Q: The target is a chemotaxis protein from Caulobacteraceae: MLSRSRTLLTAVSDELAEIRAQVDELSGLTSELMGYCPPEKLSGVMARIQDFDLLIQRLDGLSGLSAALGAGVPMDTALQVLTLTDQSNRLSPGATQASADKASGDLMLFD

The starting antibody Fv, with its heavy (HC) and light (LC) chains each numbered sequentially, is: VH: QVQLVQSGAEVKKPGASVKVSCKAFGYTFTVYNIHWVRQAPGQGLEWVGWINPKSGETNYAQKFQGRVTMTRDTSISTAYMELSRLRSDDTAVYYCAKGLSLFNKFDIWGQGTMVTVSS VL: DIQMTQSPSSVSASVGDRVTIACRASESVQYSLNWYQQRPGKAPQLLIYAALMLGSGVPSRFSGSGSGTDFTLTINSLQPEDFATYYCQQSGSYPFTFGGGTKLEIK

Here is the predicted structure of the unmutated complex.
Amino acid sequence: MLSRSRTLLTAVSDELAEIRAQVDELSGLTSELMGYCPPEKLSGVMARIQDFDLLIQRLDGLSGLSAALGAGVPMDTALQVLTLTDQSNRLSPGATQASADKASGDLMLFD
Amino acid sequence: QVQLVQSGAEVKKPGASVKVSCKAFGYTFTVYNIHWVRQAPGQGLEWVGWINPKSGETNYAQKFQGRVTMTRDTSISTAYMELSRLRSDDTAVYYCAKGLSLFNKFDIWGQGTMVTVSS
Amino acid sequence: DIQMTQSPSSVSASVGDRVTIACRASESVQYSLNWYQQRPGKAPQLLIYAALMLGSGVPSRFSGSGSGTDFTLTINSLQPEDFATYYCQQSGSYPFTFGGGTKLEIK
Repeated sequence: MLSRSRTLLTAVSDELAEIRAQVDELSGLTSELMGYCPPEKLSGVMARIQDFDLLIQRLDGLSGLSAALGAGVPMDTALQVLTLTDQSNRLSPGATQASADKASGDLMLFD
Repeated sequence: QVQLVQSGAEVKKPGASVKVSCKAFGYTFTVYNIHWVRQAPGQGLEWVGWINPKSGETNYAQKFQGRVTMTRDTSISTAYMELSRLRSDDTAVYYCAKGLSLFNKFDIWGQGTMVTVSS
Repeated sequence: DIQMTQSPSSVSASVGDRVTIACRASESVQYSLNWYQQRPGKAPQLLIYAALMLGSGVPSRFSGSGSGTDFTLTINSLQPEDFATYYCQQSGSYPFTFGGGTKLEIK
């Protein structure tokens, strides 16, 4: 394990944390503006709020993972910081099998 | 694992001060506000205030202004709440919670610290 | 300060029942209303944010509705693990304030 690689991973974690902070700040503006939303447009605004929430969680996952790896935490343990199933699947060892995971959307097909 | 771990229970006399700690694990400590919420025995929840761990900026409920001090040590990912001039009605479980700007939701809570103030 | 009033203060229900819990704010908080579940001896856990949005990992039998001053938490088809105390919290204005809680007990 190269010290330069760990230093880079720590720096990537910090950059992701800064991006997350900016997204959180922008999402706070959405909270303020939602009160002016006409009722007929509410479902679209709710979808955007959920998009912000998911984006924040994705950025947290990446930042936490990169910080753990930069601190020398073993890969399998570091991956446990990820809370979103789709993100965990995309980043886990064997990510080249992600095409099979995209086909797993067939849960909808088996209903 | 994302979690907040708080210091142990405290027993204090009226007029004393208490300092409760809240250590963050599994996320970047500096990017979320830490809120403090208390619950008197058999009662509901009461918001005390928040601290921004990056800047050190605080916001206290007016009820606690002048008696509460919130601080943090970013090197150990730990937030602190100190409450001074304790009185019996400060007896409560004190929780820390991770807060997002997105509707100020508190998504991760510490286990709570019981503070008992008795004469 | 914005006063948050919950009703009822307690409710008895059976597994499988549908329960509604009301929360009223003394002033409009628009959509800045969150709901929490607290099991005995445990910290609160987020259920609903933005009045309407399910928290991460929260079962779909929970739903929130309302805006402005009047809000409702609905639990469809109660499960044994749902017997707890429920709190609303406004985050539209400082200081953030909580409702007095609604204790949901098994009948």

A: The structures and binding effects described here may be plausible, but all are computed rather than measured.

Q: The first design is LC Y49H, at a framework tyrosine that hydrogen-bonds to target D53. How does it compare with the start?

A: It underperforms in silico, so the start remains the incumbent. The antibody can no longer be placed reliably on the target. Histidine can also form hydrogen bonds, but its smaller, more polar ring may fill this space less well.

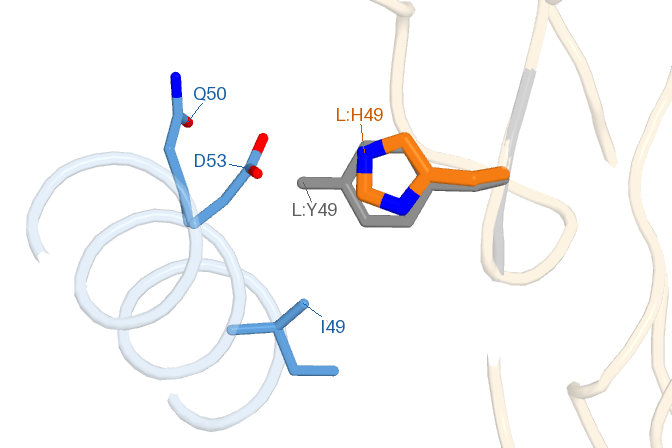
LC Y49H is laid onto the earlier pose near target I49, Q50 and D53, with the old side chain gray, the new one orange and target residues blue. The close-ups each come from a single predicted structure, whose polar contacts are dashed; the description keeps to bonds found in a majority of the models.

Q: HC F103, in CDR-H3, rests against target S31, M34 and I49. What does HC F103T do?

A: That change is expected to reduce affinity, and no dependable binding arrangement emerges. A short, polar threonine probably cannot cover the largely nonpolar patch that the phenyl ring reaches.

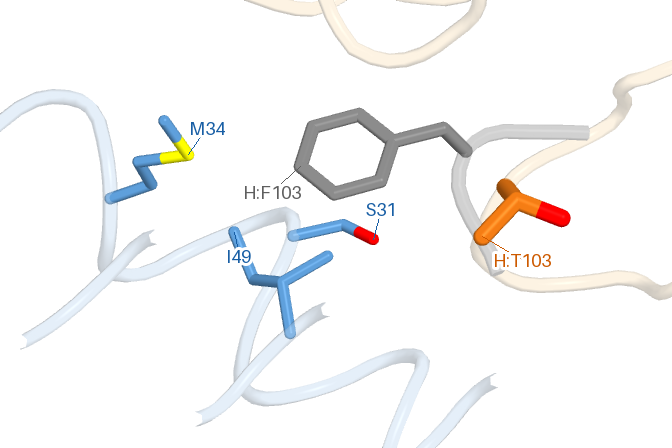
HC F103T is overlaid on the earlier pose beside target S31, M34 and I49.

Q: What about HC K54T/S101R? The CDR-H2 lysine forms a salt bridge with target E18, while the CDR-H3 serine hydrogen-bonds to target D24 through both backbone and side chain.

A: The design is about level with the incumbent in silico and is not kept. HC T54 has no lasting contact, while HC R101 retains the backbone bond and forms a salt bridge with target E25. One ion pair may compensate for the other, though the two effects are not separated here.

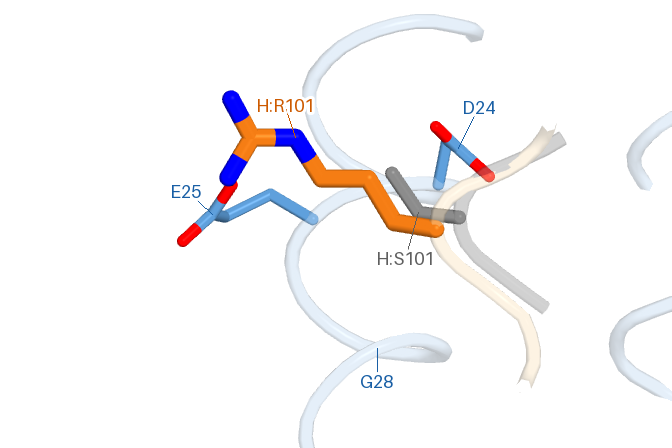
HC S101R is shown with target D24, E25 and G28.

Q: In CDR-H1, HC V31 touches target A17 and R20 and makes a backbone hydrogen bond to that arginine. How does HC V31W fare?

A: It underperforms in silico, leaving the antibody's placement uncertain. The bulky indole is probably hard to accommodate where the loop runs so close to the target helix.

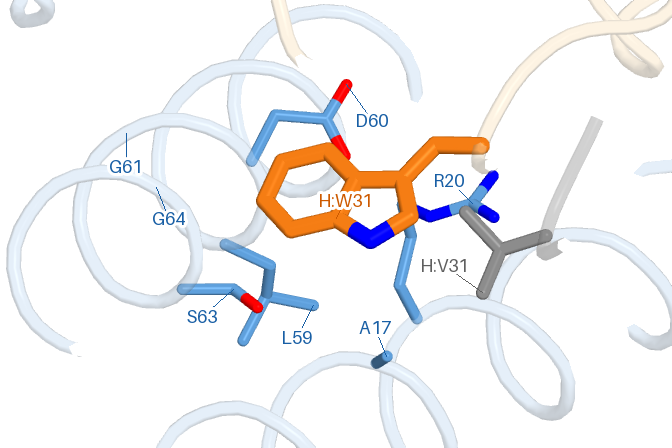
HC V31W appears with target residues including A17, R20, D60 and S63.

Q: HC L102K/F103L alters neighbours in CDR-H3. The original leucine lies against target S27 and D53, and the phenylalanine against target S31, M34 and I49. What happens?

A: Predicted affinity is about the same and the incumbent stays, but the antibody shifts. HC K102 now meets target E25, and HC L103 meets target S27 and G28. HC Y32 loses target D60, and HC K98 approaches the like-charged target R20. New contacts, from HC L100 to target D24 and LC L52 to target M34, may offset those costs.

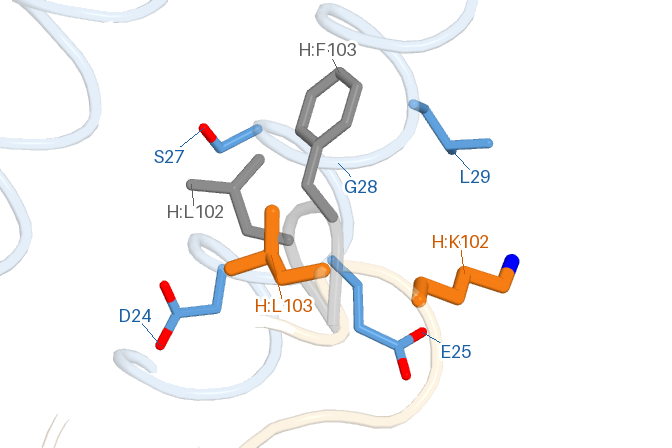
HC L102K/F103L is shown near target E25, S27 and G28, with the old binder laid onto the new pose.

Q: And HC F103L alone, replacing the ring that meets target S31, M34 and I49?

A: By itself it is expected to reduce affinity, and the modelled complex is unreliable. Leucine is hydrophobic too, so the ring's reach or flat shape seems to matter. The neutral result alongside HC L102K may depend on that design's different binding position.

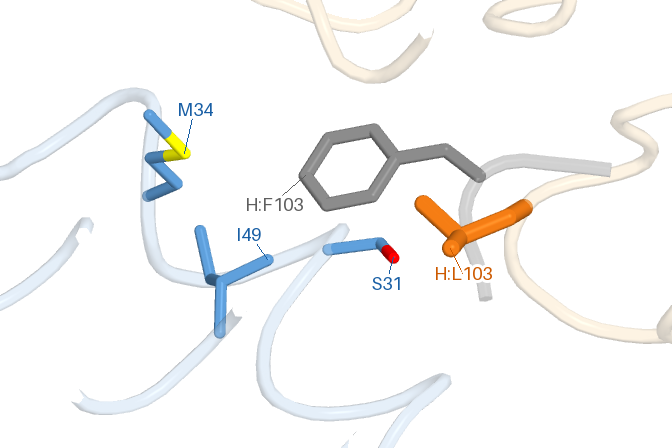
HC F103L is superimposed on the earlier pose by target S31, M34 and I49.

Q: HC V31T replaces the valine beside target A17 and R20 with a residue of similar shape. What is the result?

A: It outperforms the start in silico and becomes the incumbent. HC T31 touches target A17 and A21, keeps the backbone bond to target R20 and adds a side-chain hydrogen bond to it. Elsewhere, HC L100 settles against target D24 and I56. The likely advantage is a hydroxyl that engages the arginine without extra bulk.

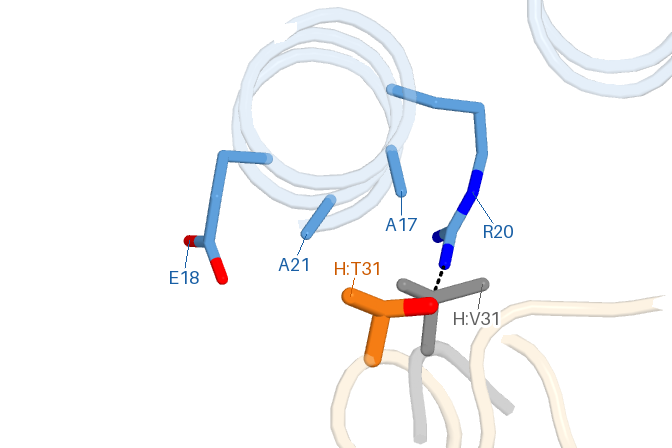
HC V31T is drawn with target A17, E18, R20 and A21.

Q: In that design, LC M53 of CDR-L2 contacts target M46, I49 and Q50. What comes of LC M53L?

A: The change is expected to enhance affinity and is carried forward. Leucine touches the same residues, while HC S101 loses its side-chain bond to target D24, HC F103 loses target M34 and LC Q30 loses target G35. The contacts do not explain the gain, although a less flexible hydrophobic side chain may cost less to hold in place.

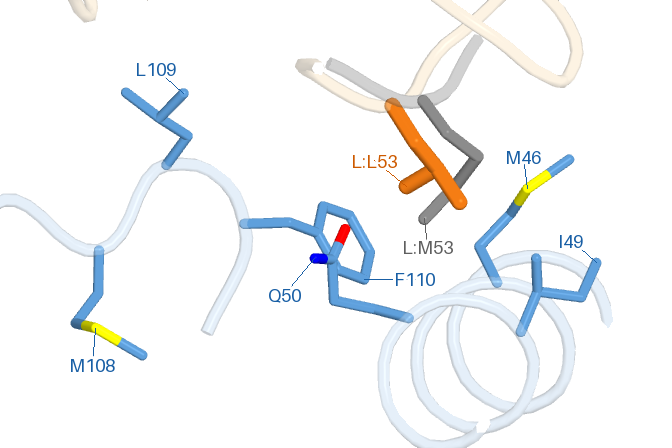
LC M53L is shown with target residues including M46, I49 and Q50.

Q: How about HC T31I/K54E? The threonine hydrogen-bonds to target R20, and the lysine pairs with target E18.

A: This design underperforms in silico by a wide margin. HC I31 touches target R20 and A21 without hydrogen bonding, and HC E54 finds no stable partner. HC Y32 also loses target D60, though CDR-H3 gains bonds to target D24 and S31. Losing the hydroxyl and placing an acid near target E18 could both contribute.

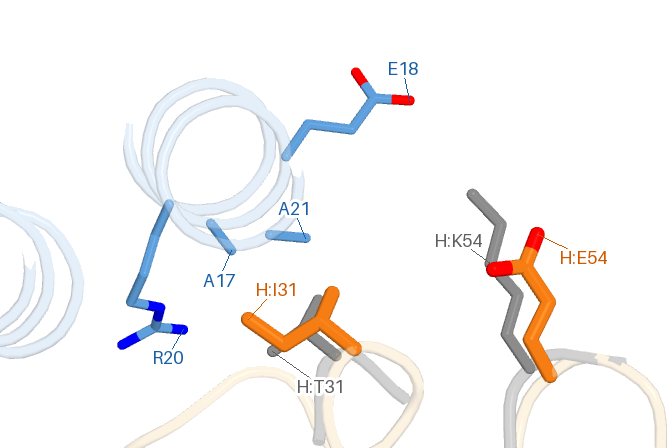
HC T31I/K54E appears with target A17, E18, R20 and A21.

Q: In the incumbent, HC F103 sits against target T30, S31 and I49. What does HC F103L do in this setting?

A: It is expected to reduce affinity sharply, again with no trustworthy placement of the antibody. That strengthens the inference that leucine cannot stand in for the ring on this patch.

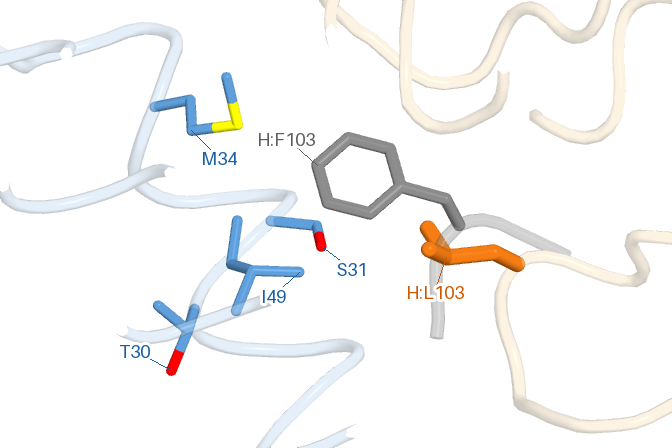
HC F103L is drawn beside target T30, S31, M34 and I49.

Q: HC S101Y/LC Y49F involves both chains. The serine touches target D24 and bonds to it through the backbone, while the LC tyrosine touches and hydrogen-bonds to target D53. Where does this design stand?

A: It outperforms the incumbent in silico, and both changes are kept. HC Y101 preserves the backbone bond and extends to target E25. LC F49 still leans on target D53, without the hydrogen bond. Broader packing in CDR-H3 may help, but neither change can be credited alone. Given the earlier histidine result, LC position 49 seems to need a six-membered ring more than a hydrogen bond.

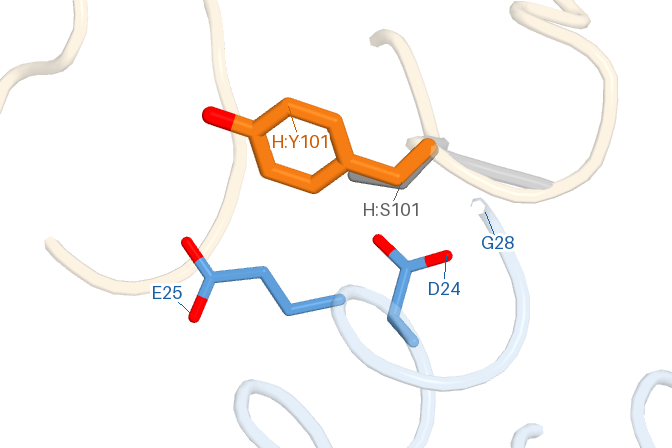
HC S101Y is pictured with target D24, E25 and G28.

Q: With HC Y101 lying along target D24 and E25, what does HC Y101R bring?

A: Expected affinity hardly moves, so tyrosine stays. Arginine keeps those contacts and the backbone bond, and adds a salt bridge with target E25. The cost of stripping water from the charges and ordering a flexible side chain may cancel the attraction.

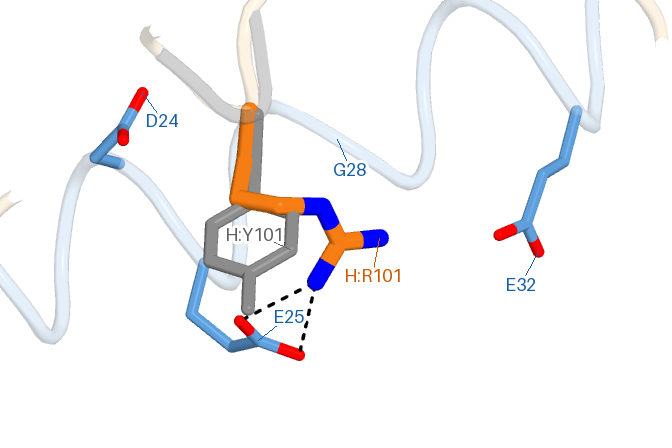
HC Y101R is shown among target D24, E25, G28 and E32.

Q: LC Y31, in CDR-L1, contacts target M34, L42 and M46, and LC L53 contacts target M46 and I49. What is the prediction for LC Y31L/L53Y?

A: It underperforms badly in silico, and the complex is too uncertain to assign new contacts. The smaller residue may leave a gap on this hydrophobic surface, or the larger one may crowd it. The pair does not reveal which.

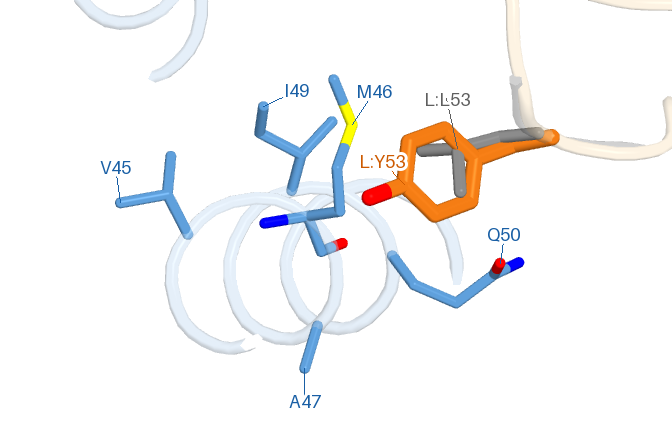
LC L53Y is laid onto the earlier pose near target M46, I49 and Q50.

Q: Consider HC T31S/L102Y. The threonine touches target A17 and A21 and bonds to target R20. The leucine fits against target S27, F52 and D53, with a backbone bond to target D24. How does it do?

A: The pair is expected to reduce affinity greatly, and no convincing bound arrangement appears. Serine keeps a hydroxyl but lacks threonine's methyl group, while tyrosine may be too large for the leucine's niche. Either could be responsible.

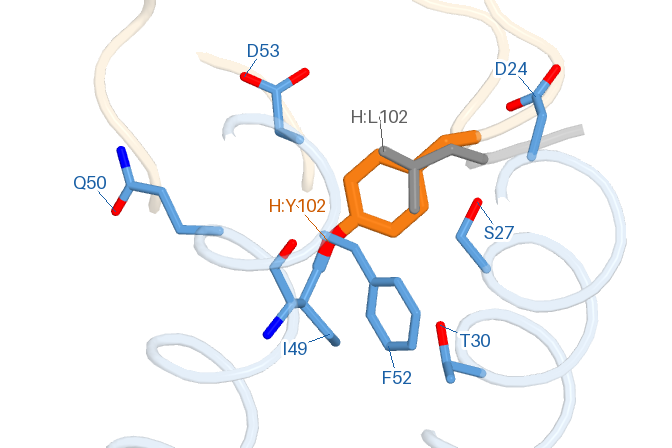
HC L102Y appears with target residues including D24, S27, F52 and D53.

Q: HC T31F/Y32L replaces that same threonine and its neighbour, a tyrosine that touches and hydrogen-bonds to target R20 and D60. What follows?

A: In silico, it heavily underperforms the incumbent. HC F31 lies against target A17, E18 and A21, and HC L32 against target R20, but their hydrogen bonds are gone. HC T28 loses target A17, HC K54 loses its salt bridge, and HC K98 nears the positive target R20. Nonpolar contact seems a poor substitute for this polar network.

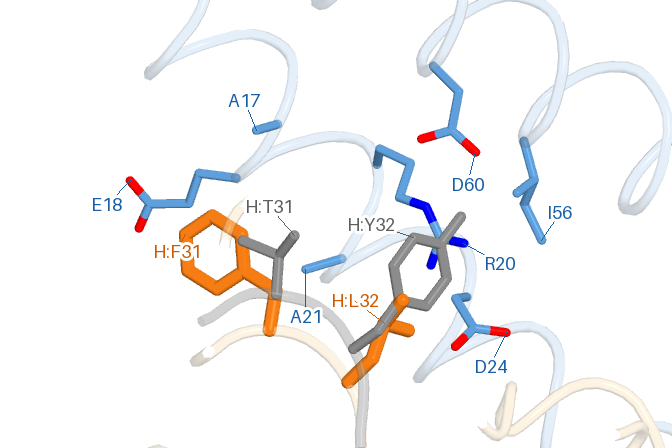
HC T31F/Y32L is drawn with target residues including A17, E18, R20, A21 and D60.

Q: What of HC Y101K/L102K? Both original residues make backbone bonds to target D24, with the tyrosine also reaching target E25 and the leucine target S27, F52 and D53.

A: These changes are expected to reduce affinity steeply. The antibody shifts, and neither lysine holds a contact. HC F103 trades target T30 for G28, HC L100 loses target I56, and HC T31 loses a hydrogen bond to target R20. Despite the nearby acids, the loop's fit apparently matters more than added positive charge.

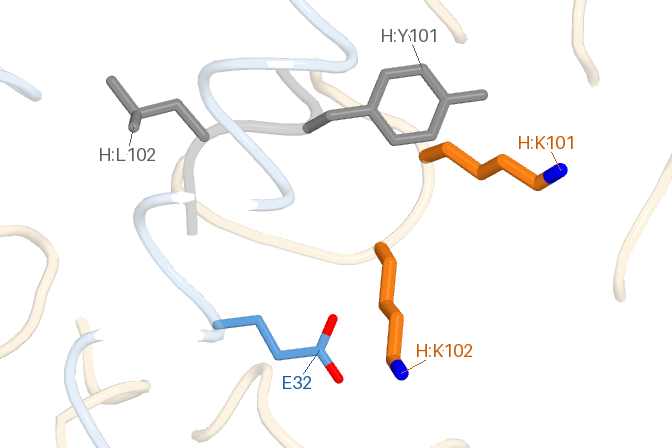
HC Y101K/L102K is shown with target E32, the old binder laid onto the new pose.

Q: HC L100, in CDR-H3, touches target D24 and I56. How does HC L100F compare?

A: It roughly matches the incumbent in silico, and leucine is retained. Phenylalanine meets the same residues, suggesting room for a ring but little to gain from one.

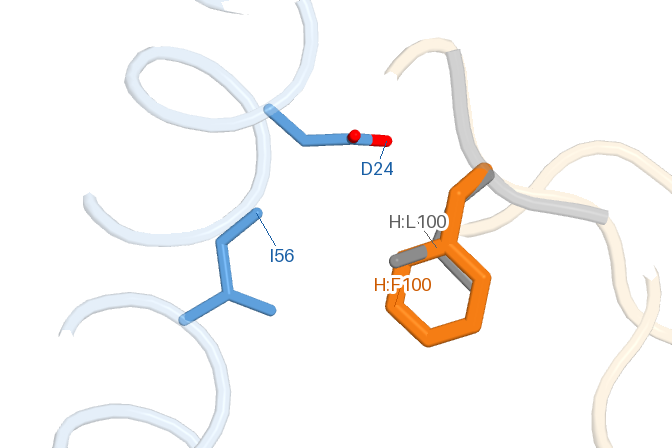
HC L100F is pictured beside target D24 and I56.

Q: Which design is best overall?

A: The one carrying HC V31T/S101Y and LC Y49F/M53L, which far outperforms the start in silico and has a confidently predicted interface. Its sequence is: VH: QVQLVQSGAEVKKPGASVKVSCKAFGYTFTTYNIHWVRQAPGQGLEWVGWINPKSGETNYAQKFQGRVTMTRDTSISTAYMELSRLRSDDTAVYYCAKGLYLFNKFDIWGQGTMVTVSS VL: DIQMTQSPSSVSASVGDRVTIACRASESVQYSLNWYQQRPGKAPQLLIFAALLLGSGVPSRFSGSGSGTDFTLTINSLQPEDFATYYCQQSGSYPFTFGGGTKLEIK

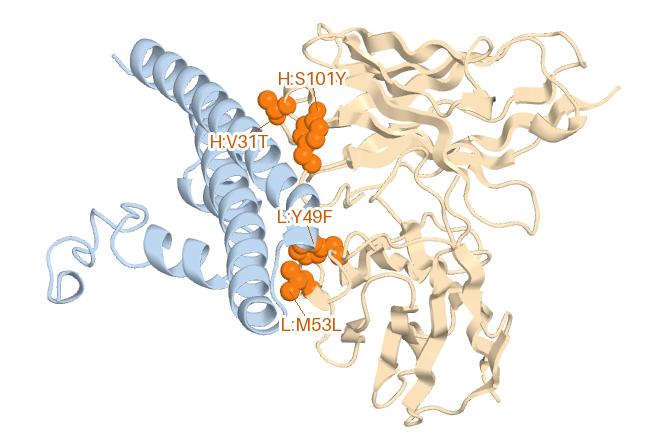
The whole final complex shows the target in pale blue and the binder in pale orange, with side chains that differ from the start as orange spheres.

Q: What does this target want from a binder?

A: The predictions favor hydrogen bonding around target R20 and D60, supplied by a compact threonine at HC 31 and tyrosine at HC 32. Lysines at HC 54 and 105 pair with target E18 and D53, respectively. In CDR-H3, they favor backbone bonds to target D24, with leucine or phenylalanine at HC 100, tyrosine or arginine at HC 101, leucine at HC 102 and, most clearly, phenylalanine at HC 103.

On the hydrophobic surface around target M34, L42, M46 and I49, the favored combination is tyrosine at LC 31 and leucine at LC 53. Phenylalanine at LC 49 appears sufficient against target D53.

The predictions argue against a bulky residue at HC 31, histidine at LC 49, shrinking HC 103 on its own, and adjacent lysines at HC 101 and 102. Leucine at HC 32 or LC 31, glutamate at HC 54 and tyrosine at HC 102 or LC 53 also look risky, though that evidence comes only from paired changes.